User: A glutamate on one helix of this HNH endonuclease takes hydrogen bonds from a nanobody's CDR2 loop. What surrounds it in this pair?

Target, from Cyanobacteriota and possibly a single domain: MTDETRQEIAKILEKELSLRKVIPARRKGQGFQSFSEFKRTIGSAGTGYAWHHIVGQTTSNLQKFGAPAIHHTGNIVKLEHGKNTIHQEITNFYNSIQPDLTGSDRMTVRQWVGTQSFEEQQDFGIRVIKVIGGTV

Starting nanobody: QVQLQESGGGLVQPGGSLRLSCAASGLTGGLYVMSWYRQAPGKERELVATTTRGGGFTQYADSVKGRFTISRDNAKNTVSLQMNSLKPEDTAVYYCNLILLTPGGLLDYWGQGTQVTVSS

Reply: That is target Glu89, numbering each chain sequentially rather than by an antibody scheme. It bonds to binder Thr52 and the backbone of Gly54 and Gly56. Nearby, target Phe93, Phe124, Val128, Val131 and Ile132 form a hydrophobic patch, shared by binder Leu31 in CDR1 and Leu101 in CDR3. All structures and binding effects here come from evaluating computer models, not from measurement.

User: What does L106Y do? Binder Leu106, in CDR3, lies against target Lys130.

Reply: Predicted affinity is higher, and this variant becomes the template for further substitutions. The tyrosine rests on target Arg127 and Val131, probably offering their nonpolar parts a broader surface.

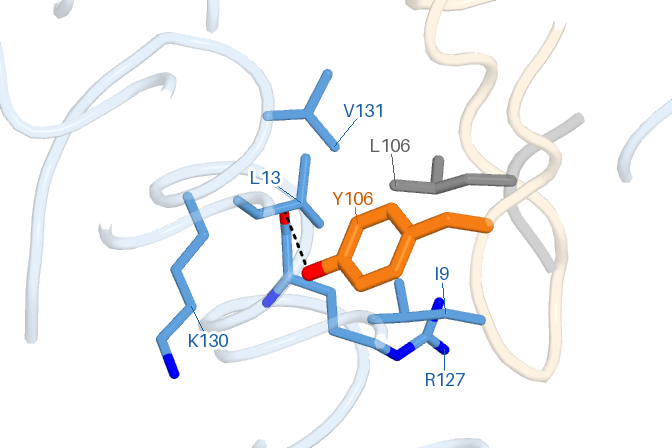
L106Y near target Arg127, Lys130 and Val131, with the old side chain gray, the new one orange and target residues blue. Each close-up shows one of several predicted models, with close polar atoms joined by dashes; the description keeps to bonds found in a majority of the models.

User: And F57W? This CDR2 phenylalanine touches target Arg20, Ile86, Ile132 and Gly133.

Reply: The modelled interaction gets weaker. Tryptophan keeps Arg20 and Gly133 but trades both isoleucines for target Glu16 and Leu17, suggesting that the larger ring fits the original spot poorly.

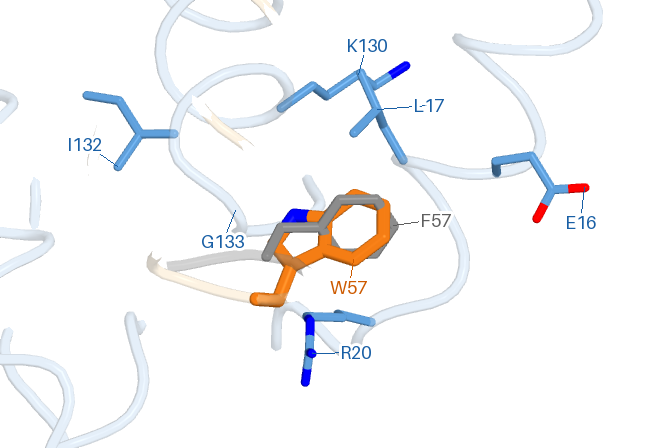
F57W near target Glu16, Leu17 and Arg20, with the old binder laid onto the new pose.

User: What about G30N, G55H and F57Y together? Gly30's backbone bonds to target Gln98, Gly55 grazes target Asn84 and Glu89, and Phe57 sits as before.

Reply: The predicted loss is large, and no reliable binding arrangement emerges. Replacing glycines may strain the loops, but no single substitution can be blamed.

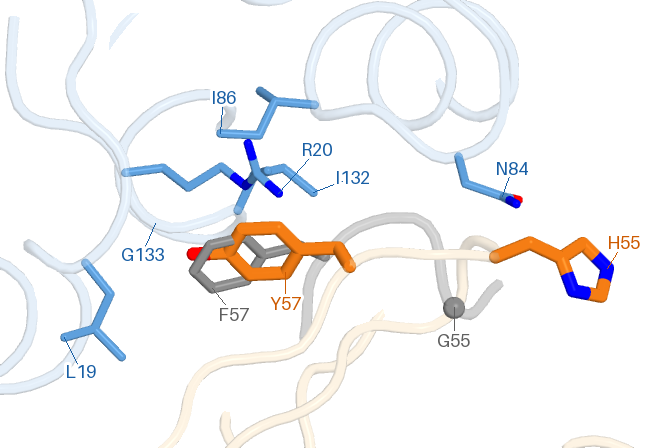
F57Y and G55H near target Arg20, Asn84 and Ile86, laid onto the earlier design's pose.

User: F57A removes the ring that meets target Arg20, Ile86, Ile132 and Gly133. What follows?

Reply: Predicted affinity is about the same, and the template stays. Alanine only brushes Gly133, so the ring apparently adds little overall despite its contacts.

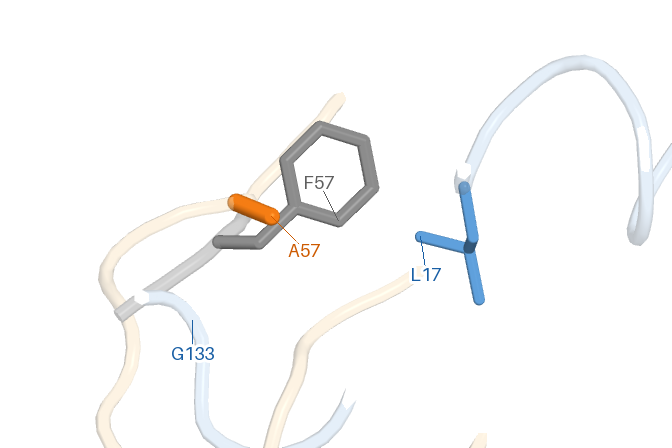
F57A near target Leu17 and Gly133, with the old binder laid onto the new pose.

User: How do V33A and L101V fare? Val33, in CDR1, contacts target Leu17 and Val131, while binder Leu101 meets target Phe93, Phe124, Arg127, Val128 and Val131.

Reply: They bring a large predicted gain and form the new template. Ala33 hardly reaches Val131, and Val101 keeps Phe124, Val128 and Val131. Binder Ile99 and Tyr106 now meet target Leu17, and binder Asp108 meets target Leu13, although binder Leu31 leaves Val131 and binder Thr102 loses its backbone bond to Arg127. Smaller side chains may let the surfaces settle together better, but the credit belongs to the pair.

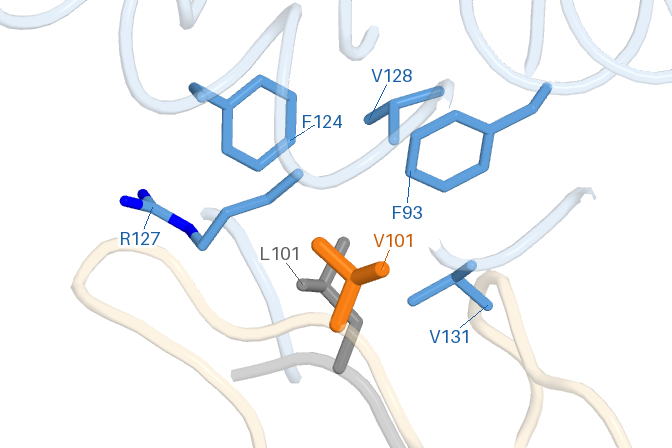
L101V among target Phe93, Phe124, Arg127, Val128 and Val131.

User: What of G56F with Y106L? Gly56's backbone bonds to target Glu89, and Tyr106 lies on target Leu17, Arg127 and Val131.

Reply: The predicted effect is strongly negative. Phe56 keeps the bond and adds packing on target Asn84, Thr85, Gln88 and Glu89, but binder Arg53 loses its backbone bond to Glu89. Leu106 gives up Leu17. The new ring may disturb the turn around the glutamate, though its effect is not isolated.

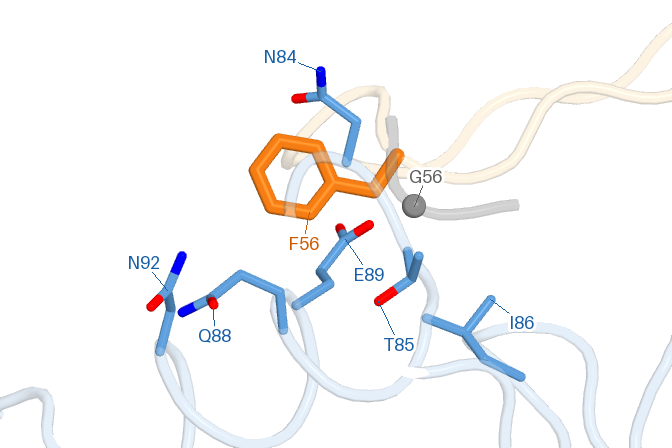
G56F beside target Asn84, Thr85, Gln88 and Glu89.

User: And G56F with F57M and G105A? Gly56 bonds to target Glu89, Phe57 touches target Ile86, Ile132 and Gly133, and Gly105's backbone bonds to target Arg127.

Reply: Predicted affinity is lower. Phe56 retains its bond and Met57 both isoleucines, while Ala105 only skims Arg127. Other CDR3 residues gain contacts there, but binder Arg53 again lets go of Glu89, and packing on target Ile9 and Leu17 is reduced. Those losses may outweigh the gains.

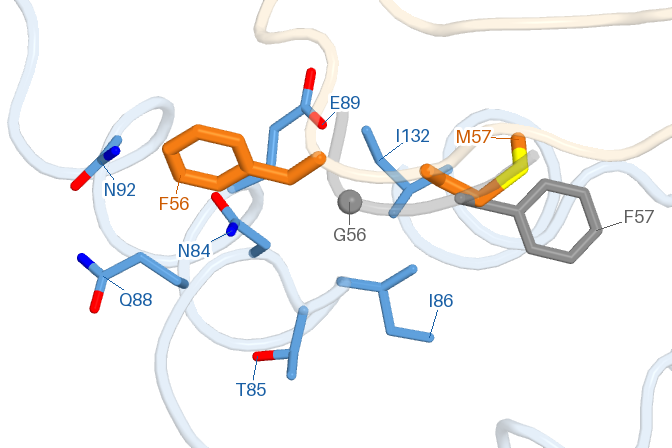
F57M and G56F near target Asn84, Ile86, Glu89 and Ile132.

User: Does I99L matter? Ile99, in CDR3, rests against target Leu17.

Reply: It gives a predicted loss. Leucine contacts target Val131 instead, and binder Thr102 and Tyr106 gain hydrogen bonds with target Arg127. Since the isomers are similarly hydrophobic, branching shape is the likely difference.

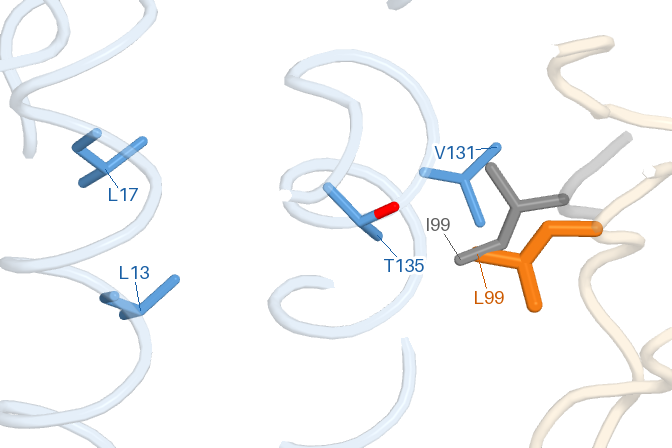
I99L near target Leu13, Leu17 and Val131.

User: What happens with T52R? Thr52 hydrogen-bonds to target Glu89 and touches target Ile132.

Reply: The modelled interaction gets much weaker, with no dependable placement of the binder. Arginine complements glutamate in charge, but is probably too long for the space threonine fills.

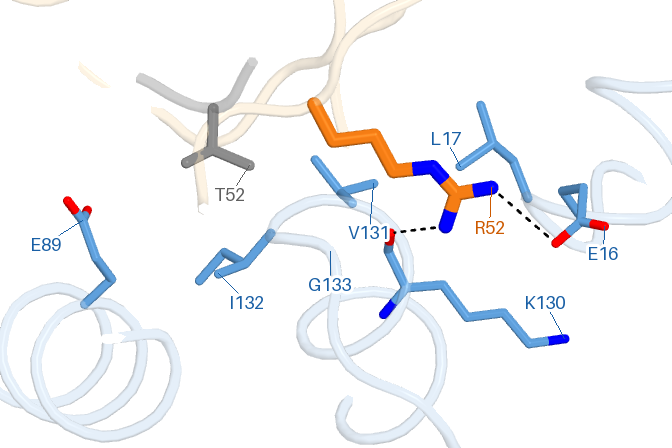
T52R near target Glu89, Val131 and Ile132.

User: And Y106A, where the ring covers target Leu17, Arg127 and Val131?

Reply: The predicted effect is negative. Alanine keeps only a faint touch on Arg127, and binder Ile99 also loses Leu17. In this template, the ring seems to support packing beyond its own.

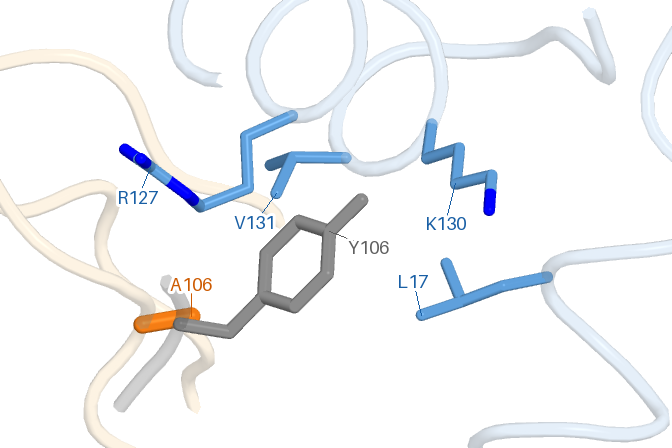
Y106A near target Leu17, Arg127 and Val131.

User: What about L31I, Y32K and T102S? Leu31 nestles against target Phe93, Val128 and Ile132. Tyr32 grazes target Val131, and Thr102 grazes target Leu101, Phe124 and Arg127.

Reply: Predicted affinity is far lower, and the complex cannot be modelled with confidence. Reshaping Leu31 or putting a charge beside the hydrophobic patch could be responsible.

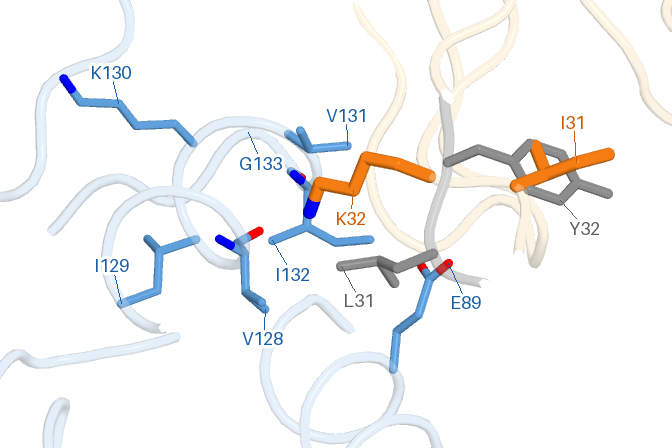
L31I and Y32K near target Val128, Val131 and Ile132, laid onto the earlier design's pose.

User: How about T50L, T102F and P103R? Thr50 just reaches target Arg20, and Thr102 has those same light contacts. Pro103 sits on target Leu101 and Trp112, its backbone bonding to target Arg127.

Reply: A large predicted loss follows, without a trustworthy pose. Swapping rigid proline for a positive charge near Arg127 is one plausible cause, and added bulk is another.

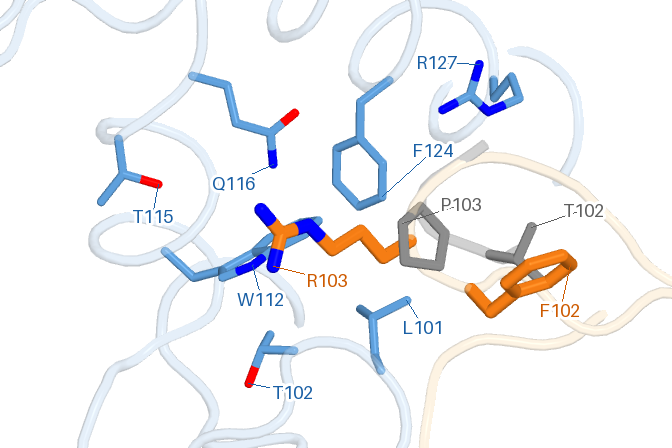
P103R and T102F near target Leu101, Trp112 and Arg127, laid onto the earlier design's pose.

User: What if I99L joins G105A? Ile99 contacts target Leu17, and Gly105's backbone bonds to target Arg127.

Reply: The modelled interaction gets far weaker, and the binder's position is uncertain. I99L alone has a smaller predicted cost, so the two CDR3 substitutions may combine poorly.

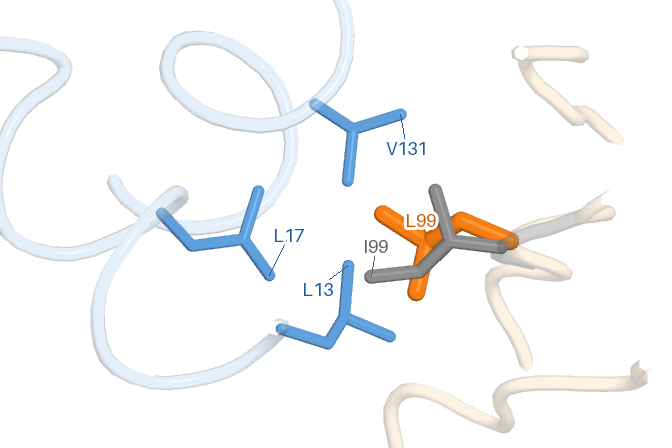
I99L near target Leu13, Leu17 and Val131, laid onto the earlier design's pose.

User: And G56F with I99L, at the residues meeting target Glu89 and Leu17 respectively?

Reply: Predicted affinity is lower. Phe56 lies on target Asn84, Thr85 and Glu89, but neither it nor binder Arg53 keeps a backbone bond to the glutamate. Leu99 scarcely reaches target Val131, and binder Tyr106 leaves Leu17. New bonds to target Arg127 apparently do not compensate.

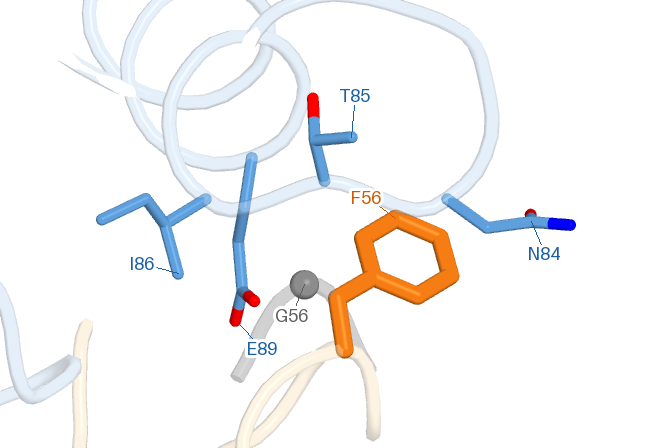
G56F beside target Asn84, Thr85 and Glu89.

User: What do G104S, G105A and Y106L do? Gly104 brushes target Arg127, Gly105's backbone bonds to it, and Tyr106 covers it along with target Leu17 and Val131.

Reply: The modelled interaction gets stronger, and this variant becomes the template. Ser104 and Ala105 touch Arg127 lightly, binder Thr102 gains a backbone bond to it, and Leu106 lies across Arg127, Lys130 and Val131. Binder Arg45 and Trp110 leave target Ile9. The contacts do not clearly explain the gain; replacing the glycines may stiffen CDR3 in a suitable shape.

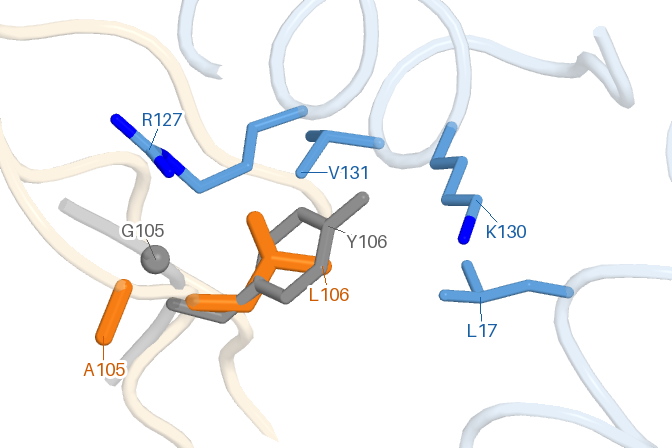
Y106L and G105A near target Arg127, Lys130 and Val131.

User: What about L31H, G54S and I99V? Leu31 meets target Phe93, Val128 and Ile132, Gly54's backbone bonds to target Glu89, and Ile99 now only grazes target Val131.

Reply: The predicted effect is strongly negative, with no credible pose. A polar histidine may suit the hydrophobic patch poorly, or serine may distort the CDR2 turn.

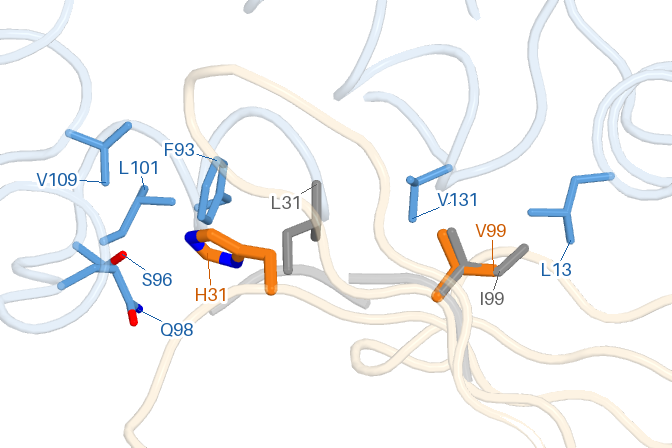
L31H and I99V near target Phe93, Gln98 and Val131, laid onto the earlier design's pose.

User: And G30S with T50I? Gly30's backbone bonds to target Gln98, while Thr50 has no lasting target contact.

Reply: Predicted affinity is much lower. Ser30 touches Gln98 without the bond, and Ile50 stays out of contact. Binder Thr28 and Arg53 lose their bonds to target Asp100 and Glu89 respectively, suggesting that one or both substitutions displace the loops.

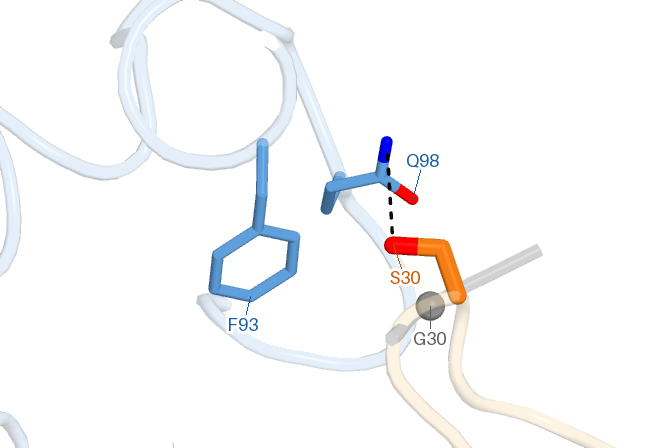
G30S near target Phe93 and Gln98.

User: What comes of F57M with L106A? Phe57 contacts target Lys21, Ile86, Ile132 and Gly133, and Leu106 contacts target Arg127, Lys130 and Val131.

Reply: Predicted affinity is essentially unchanged, and the template stays. The binder shifts, with Met57 keeping Ile86 and Gly133 and Ala106 keeping Arg127. Binder Ile99 packs against Val131 and Ser104 gains a backbone bond to Arg127, perhaps offsetting the lost packing.

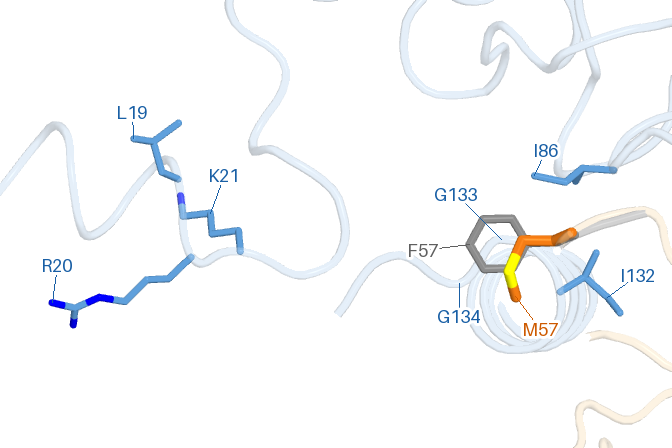
F57M near target Lys21, Ile86, Ile132 and Gly133.

User: Which design is best overall, and what does this target want?

Reply: The best carries V33A, L101V, G104S and G105A, with position 106 back to leucine. Its interface is modelled confidently, and its predicted affinity is far higher than at the start.

Its sequence: QVQLQESGGGLVQPGGSLRLSCAASGLTGGLYAMSWYRQAPGKERELVATTTRGGGFTQYADSVKGRFTISRDNAKNTVSLQMNSLKPEDTAVYYCNLILVTPSALLDYWGQGTQVTVSS

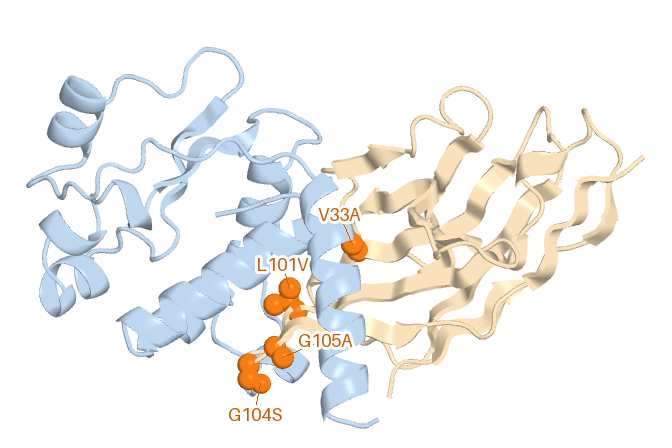
The whole final complex, with the target pale blue, the binder pale orange and side chains that differ from the start as orange spheres.

The predictions favor a compact CDR2 around target Glu89, with Thr52 and the backbone of binder residues 53 to 56 supplying hydrogen bonds. In CDR1, they favor keeping Thr28 and Gly30 against target Asp100 and Gln98.

On the hydrophobic patch, they favor modest nonpolar side chains: binder Leu31, and Val101 paired with Ala33. Binder Pro103 covers target Leu101 and Trp112, while the CDR3 backbone bonds to target Arg127. Position 106 depends on context, with tyrosine preferred in the starting loop and leucine serving well beside Ser104 and Ala105. Position 57 tolerates alanine.

They disfavor arginine at 52, tryptophan at 57 and leucine at 99. Every variant replacing binder Gly30, Leu31, Pro103 or a glycine at 54 to 56 also shows a predicted loss, though always alongside other substitutions, so the case for keeping each is less certain.